# Fitting a nanobody to a Rubrobacter DUF167 protein

An arginine on a helix offers a binder both a positive charge to pair with and a long side chain to lie against. It belongs to our target, a DUF167 domain-containing protein from Rubrobacter.

Target sequence: MDEGFLLEAGDGGTLLRVHVSPGSGRSRIAGSYGGNALKVRVGAPPTQGRANAELRRFVAGLLGMKPSDVELVRGSSAREKVLFLKGVEPEGVAGAFDEYLRGG

Starting nanobody (VHH, 121 residues): QVQLVESGGGLVQPGGSLRLSCAASGIDFPPPLAGWYRQAPGKQRELVARSNILGITEYADSVKGRFTISRDNDKSTVYLQMNSLKPEDTAVYYCNIAFWDSDIGDTVSSWGQGTQVTVSS

Structure prediction before any mutation:
């Protein structure tokens, strides 16, 4: 079962709900948000384009994926965002983020 | 400090098998991306096999069906099982791990020092 964030199977991949906290410093996982989203601090300038690009790059790096396989599909101008992770299953994604959250 | 130590190389006859190991220290396991590369004399280093934290694998065409990458997270080790070895597989084999480094704010990689595999009668 998914612990502390929402994952959904999508067509050809997995949807990941993220709550973004913009600010100074480096990108990092900041825990779970509301029990149904992954909380992420994004270390990018306040312009939305840069913050969204950094979010995609960061998530791809955590999962060993190409940034082009991590798409922002909802919330381009909102703190609550949905990423589509191409070609991966929800169970694998949950397991990977469980490892990161346990290390936190 | 990340350190990778390869082992399991050696001399083997064509058709034989070897199992390479890459023991990792100084990094949280499992890494996002881990793999094996090889370099024959006079050639460029090339990807042999790669797997990510999600369990997705990639193999060079020349080794598909013969080589299998795997991980043992409890032992912080990445393996390469090499079956049906050919003289063309002769090379130094290197372990590589890539992970997000939060101090740098980017993905970085680390390499082992290599282990020799020689396939010869």
């Amino acid at each position: 079962m998914d612990e502390g964030f929402l994952l959904e199977a999508g067509d050809g991949g997995t949807l990941l709900r993220v709550h973004v906290s913009p600010g100074s410093g480096r990108s990092r996982i900041a825990g779970s948000y509301g029990g149904n989203a992954l909380k992420v601090r994004v270390g990018a300038p306040p312009t939305q384009g840069r913050a969204n690009a950094e979010l995609r790059r960061f998530v791809a790096g955590l999962l060993g994926m190409k940034p082009s396989d991590v798409e922002l599909v909802r919330g381009s101008s909102a703190r609550e965002k949905v990423l589509f992770l191409k070609g991966v299953e929800p169970e694998g994604v949950a397991g990977a983020f469980d490892e990161y959250l346990r290390g936190g | 400090q990340v350190q990778l130590v390869e082992s399991g190389g050696g001399l083997v006859q064509p058709g034989g098998s070897l199992r390479l190991s890459c023991a990792a220290s100084g990094i949280d396991f499992p890494p996002p991306l881990a793999g094996w590369y090889r370099q024959a004399p006079g050639k460029q280093r090339e990807l042999v096999a790669r797997s990510n934290i999600l369990g997705i694998t990639e193999y060079a065409d020349s080794v598909k069906g013969r080589f299998t990458i795997s991980r043992d997270n409890d032992k912080s080790t990445v393996y390469l099982q090499m079956n049906s070895l050919k003289p063309e597989d002769t090379a130094v084999y290197y372990c590589n791990i890539a992970f997000w480094d939060s101090d740098i704010g980017d993905t970085v990689s680390s390499w082992g020092q290599g282990t020799q595999v020689t396939v010869s009668s």

Numbering runs sequentially along each chain rather than by an antibody scheme, making that arginine R57. At the start, the binder's CDR3 loop meets it with W100, G105 and D106, while CDR2 covers target L63, M65, V88, V93 and A96, and CDR1 touches target L62 and E99.

All structures and binding outcomes here are computed, not measured. Each mutant is made from the running best, and its substitutions are kept only if predicted binding improves. Residues belong to the binder unless identified as the target's.

## 1. Position 32

Problem: In which direction does P to A at position 32 shift affinity?

Solution: Upward; predicted affinity rises, and this mutant becomes the running best. In CDR1, the proline rests on target L62, whereas alanine only grazes target residues 61 to 64 and Y100. The gains appear elsewhere: F29 now meets target Y100 and G103, and I53 also reaches target Y100. Removing the rigid ring may let these side chains settle in.

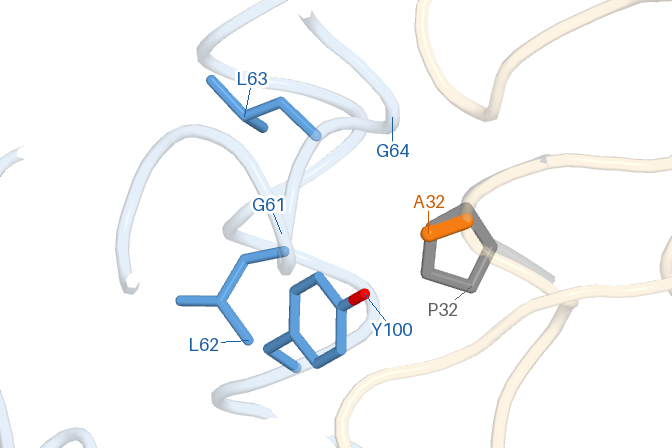
P to A at position 32 beside target G61 to G64 and Y100, with the old side chain gray, the new one orange and target residues blue. Only one of the repeated predictions is pictured each time, with dashes for its possible hydrogen bonds; the description keeps to bonds found in a majority of the models.

## 2. Position 105

Problem: How would you characterise binding after G to D at position 105?

Solution: Predicted binding is severely impaired. This CDR3 glycine makes a backbone hydrogen bond to target R57, and the mutant cannot be placed reliably. Although aspartate complements arginine in charge, the loop may need a bend that only glycine adopts easily.

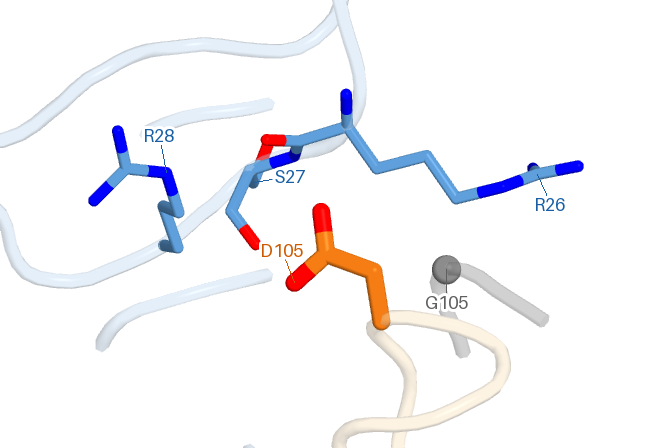
G to D at position 105, overlaid on the earlier pose near target R26, S27 and R28.

## 3. Position 106

Problem: Before it goes on an order sheet, does D to G at position 106 hurt binding?

Solution: Yes, binding is predicted to suffer. D106 in CDR3 forms a salt bridge with target R57, which glycine merely brushes. Losing the charge pair is the likely cost.

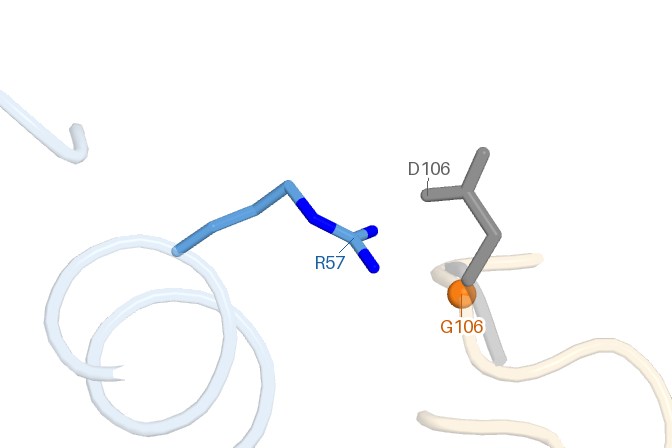
D to G at position 106 beside target R57.

## 4. Position 102

Problem: After S to N at position 102, does the nanobody bind more or less avidly?

Solution: Less avidly, by prediction. This CDR3 serine skims target R26, S27 and R28, while asparagine keeps no consistent contact. W100 also loses its packing against target R57, and G105 its hydrogen bond there, suggesting that the substitution disturbs the wider loop.

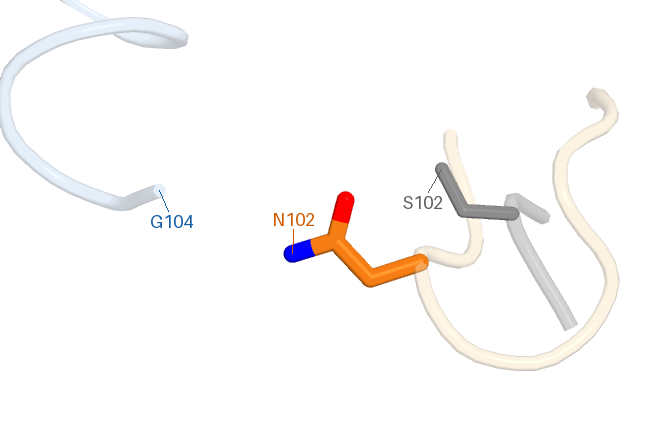
S to N at position 102 with target G104, the old binder overlaid on the new pose.

## 5. Positions 29 and 106

Problem: Relative to the running best, what do you expect from F to Y at position 29 with D to G at position 106?

Solution: Expected binding is much weaker. F29 lies against target Y100, G103 and G104, and D106 pairs with target R57; the mutant has no dependable pose. G106 is already unfavorable alone, but the tyrosine's own effect is not isolated.

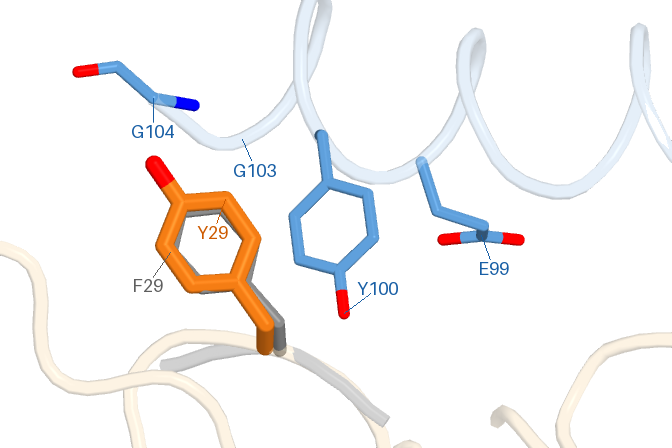
F to Y at position 29, overlaid on the earlier pose near target E99, Y100, G103 and G104.

## 6. Position 107

Problem: Which way does T to P at position 107 move affinity?

Solution: Downward; predicted affinity drops sharply. The CDR3 threonine lightly touches target G61, but proline meets target Y100 and L101 in a different binding pose. Its constrained backbone may reshape the loop.

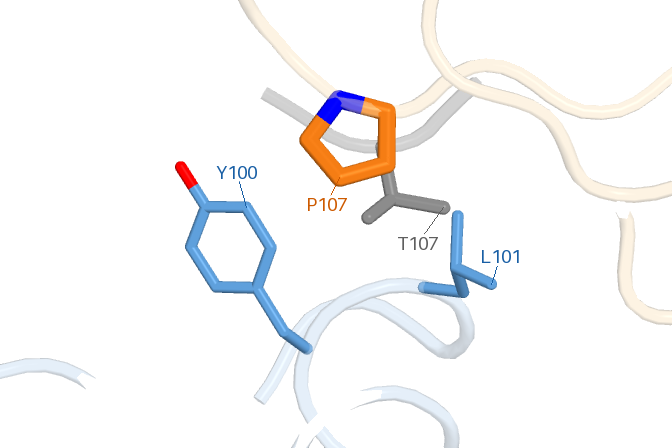
T to P at position 107 with target Y100 and L101, the old binder overlaid on the new pose.

## 7. Positions 30 and 33

Problem: What is the binding outcome of P to G at position 30 with L to V at position 33?

Solution: Modelled binding is greatly impaired. In CDR1, P30 rests on target E99 and L33 grazes target G64; no convincing pose survives their replacement. Glycine may loosen the loop, though either substitution could be responsible.

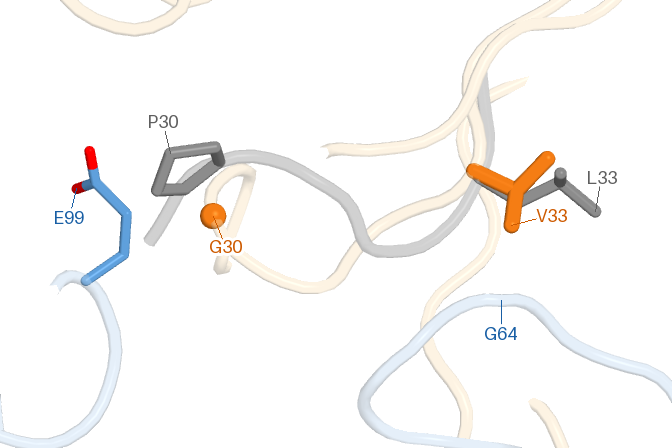
P to G at position 30 and L to V at position 33, overlaid on the earlier pose near target G64 and E99.

## 8. Positions 32 and 102

Problem: Does A to Y at position 32 with S to D at position 102 hurt binding?

Solution: Yes, predicted binding suffers badly. Both original residues are small and only skim the target, and the mutant finds no reliable placement. Tyrosine may crowd target residues 61 to 64, but the aspartate could also contribute.

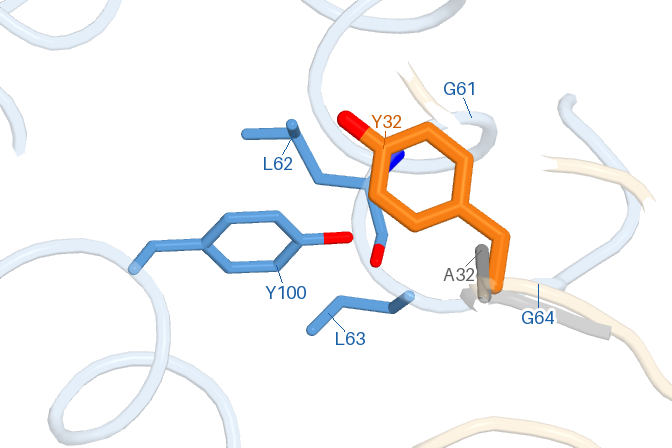
A to Y at position 32, overlaid on the earlier pose near target G61 to G64 and Y100.

## 9. Position 102

Problem: Is binding tighter or looser after S to M at position 102?

Solution: Far looser, as computed. Methionine gives up serine's light contact with target R26 to R28, the pose shifts, and F29 leaves target Y100 and G103. A long, greasy side chain seems ill suited to this polar edge.

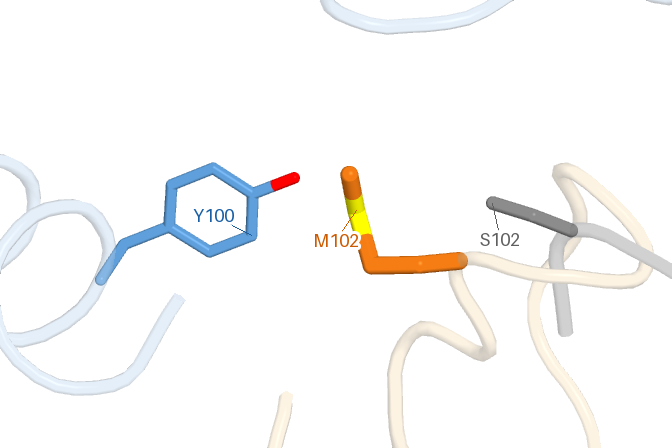
S to M at position 102 with target Y100, the old binder overlaid on the new pose.

## 10. Positions 53 and 107

Problem: How should I to V at position 53 with T to V at position 107 compare with the running best?

Solution: It is expected to bind far worse. I53 in CDR2 normally covers target L63, A96 and Y100. The mutant docks differently, with V53 on target G31, S32 and L38, and V107 on target R28 and A30 rather than near G61. These contacts do not reveal which substitution drives the move.

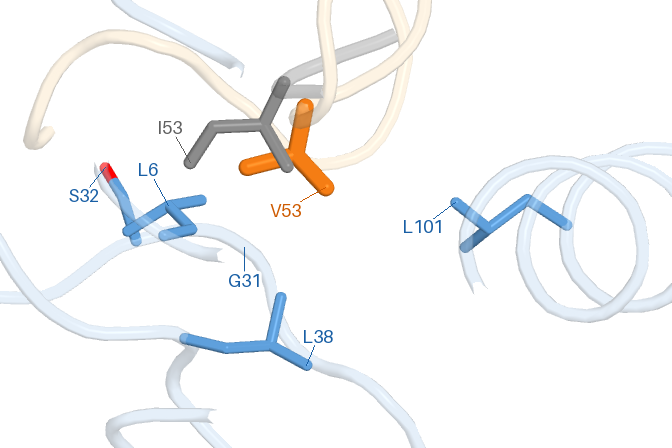
I to V at position 53 with target G31, S32 and L38, the old binder overlaid on the new pose.

## 11. Positions 29 and 100

Problem: Where does affinity go with F to L at position 29 and W to Y at position 100?

Solution: Steeply downward, by prediction. L29 keeps target G103 but loses target Y100 and G104. In CDR3, the new tyrosine retains target F58 and L62 and hydrogen bonds to the backbone of target S27, but no longer lies against target R57. Both side chains shrink, so lost packing may outweigh the new bond.

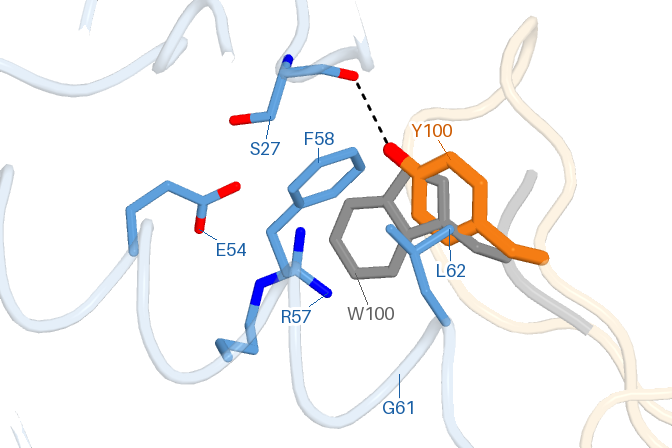
W to Y at position 100 among target S27, R57, F58 and L62.

## 12. Position 52

Problem: How would you describe binding after N to M at position 52?

Solution: Computed binding is strongly impaired. N52 in CDR2 hydrogen bonds to the backbone of target L63 and G64. Methionine lacks the amide that makes those bonds, which may explain why no trustworthy pose emerges.

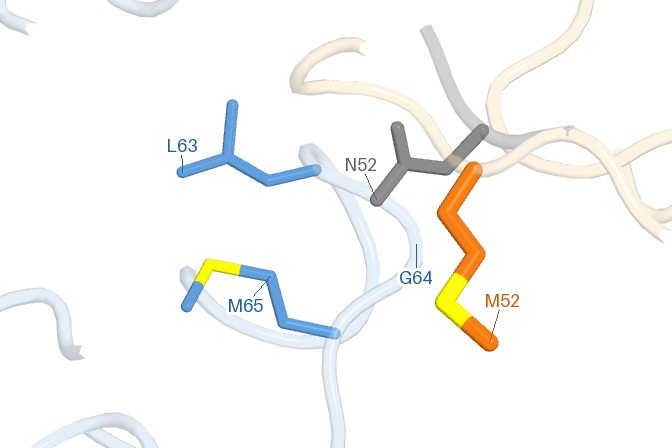
N to M at position 52, overlaid on the earlier pose near target L63, G64 and M65.

## 13. Position 33

Problem: If you order L to Y at position 33, should you expect binding to suffer?

Solution: Yes, the predicted loss is large. L33 hardly reaches target G64, yet the mutant has no settled pose. So faint a contact does not explain the result.

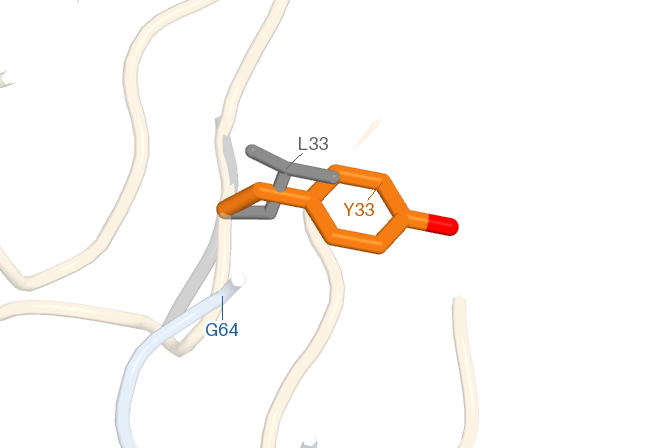
L to Y at position 33, overlaid on the earlier pose near target G64.

## 14. Positions 102 and 106

Problem: With S to E at position 102 and D to E at position 106, is binding more or less avid?

Solution: Much less avid, as modelled. E106 preserves the salt bridge to target R57, while E102 only brushes target R26 and R28. Across the interface, F29 loses target Y100 and G103. One or both longer side chains may nudge the binder out of register.

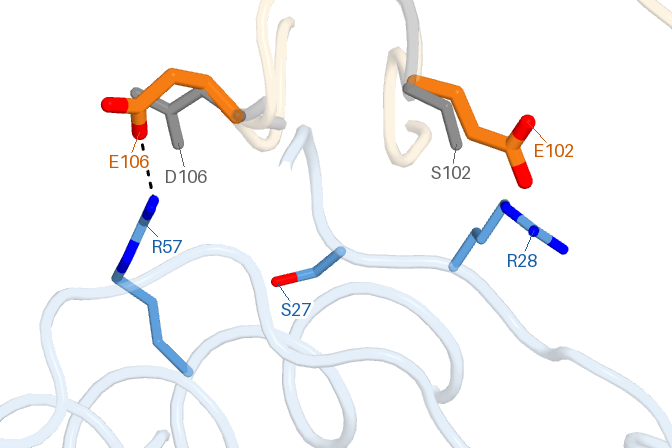
S to E at position 102 and D to E at position 106 near target S27, R28 and R57.

## 15. Position 104

Problem: Against the running best, how does I to Q at position 104 fare?

Solution: Binding is expected to weaken. I104 in CDR3 makes a backbone hydrogen bond to target R26, which glutamine scarcely touches. The branched isoleucine may help hold the backbone in position.

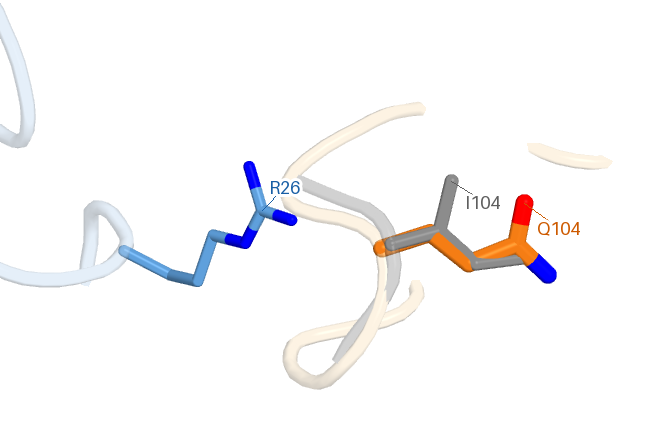
I to Q at position 104 beside target R26.

## 16. Positions 52 and 102

Problem: In which direction do N to R at position 52 and S to G at position 102 shift affinity?

Solution: Predicted affinity falls a long way, and no credible pose remains. Arginine may be too long to reproduce the bonds from N52 to target L63 and G64, and glycine may slacken CDR3. Their effects cannot be separated here.

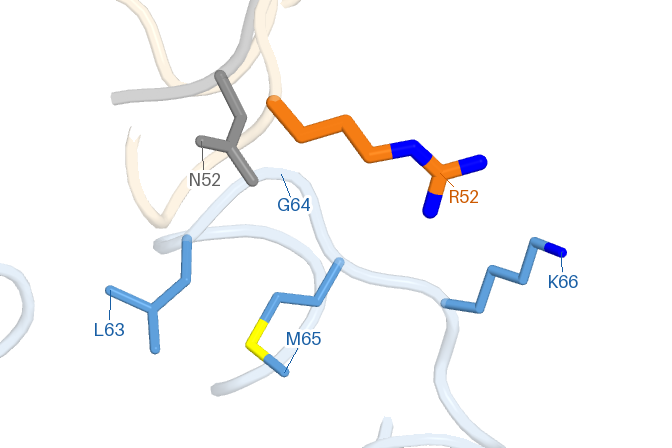
N to R at position 52, overlaid on the earlier pose near target L63 to K66.

## 17. Positions 29 and 108

Problem: What is the binding outcome of F to Y at position 29 with V to A at position 108?

Solution: Predicted binding improves, and this mutant becomes the running best. Y29 keeps target Y100, trades target G103 and G104 for the hydrophobic I29, F58 and L62, and hydrogen bonds to the backbone of target I29. W100 and T107 gain packing against target G61, although N52 loses its hold on target G64 and I104 its bond to target R26.

Tyrosine plausibly suits a greasy patch with a backbone partner for its hydroxyl. Still, it cannot take sole credit: it also appears in mutant 5, and position 108 in CDR3, without lasting target contact before or after, could act indirectly.

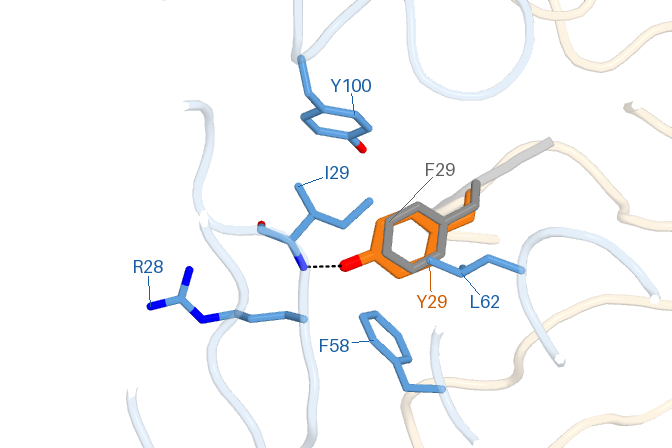
F to Y at position 29 with target I29, F58, L62 and Y100, the old binder overlaid on the new pose.

## 18. Position 29

Problem: Does Y to L at position 29 hurt binding?

Solution: Yes, modelled binding suffers greatly. Leucine retains only target Y100, losing the hydrogen bond and the packing against target I29, F58 and L62, while T107 slips off target G61. The tyrosine's ring, hydroxyl or both appear important.

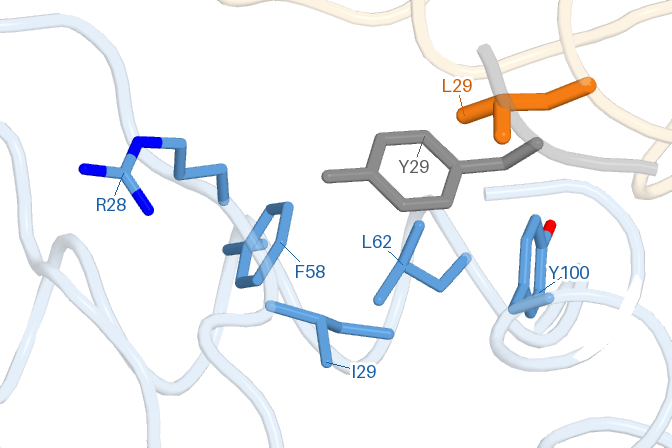
Y to L at position 29 among target I29, F58, L62 and Y100.

## 19. Positions 98 and 102

Problem: After A to D at position 98 and S to N at position 102, does the nanobody bind more or less avidly?

Solution: Far less avidly, by prediction. Position 98 in CDR3 has no consistent target contact either way, N102 only skims target R26 and S27, and Y29 loses target F58. N102 is unfavorable alone in mutant 4, and a charge at the loop's base may add strain.

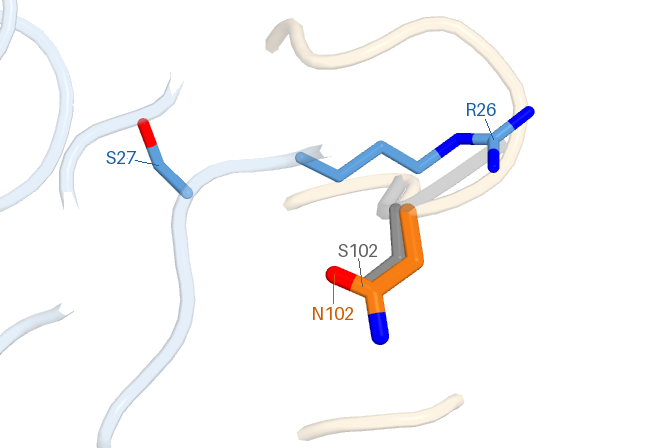
S to N at position 102 near target R26 and S27.

## What this target wants

The overall best is mutant 17, predicted to bind far better than the start. It carries P to A at position 32, F to Y at position 29 and V to A at position 108.

Final sequence: QVQLVESGGGLVQPGGSLRLSCAASGIDYPPALAGWYRQAPGKQRELVARSNILGITEYADSVKGRFTISRDNDKSTVYLQMNSLKPEDTAVYYCNIAFWDSDIGDTASSWGQGTQVTVSS

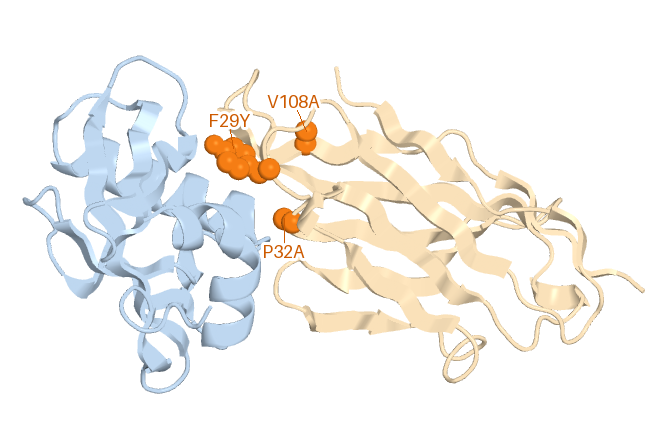
The final complex, with the target pale blue, the binder pale orange and the side chains that differ from the start as orange spheres.

In CDR1, the predictions favor tyrosine at position 29, reaching target I29, F58, L62 and Y100, with a small alanine at 32. In CDR2, the favored design keeps a short polar amide at 52 and aliphatic side chains at 53 and 54, covering the hydrophobic patch around target L63, M65, V93 and A96.

In CDR3, the predictions favor surrounding target R57 with a broad aromatic ring at 100, glycine at 105 and aspartate at 106. D103 adds a backbone hydrogen bond to target R26, and T107 rests on target G61.

The predictions argue against removing the salt bridge, replacing N52 or I104, putting proline at 107, or enlarging L33 or S102. Even residues that hardly touch this target may be positioning the ones that do.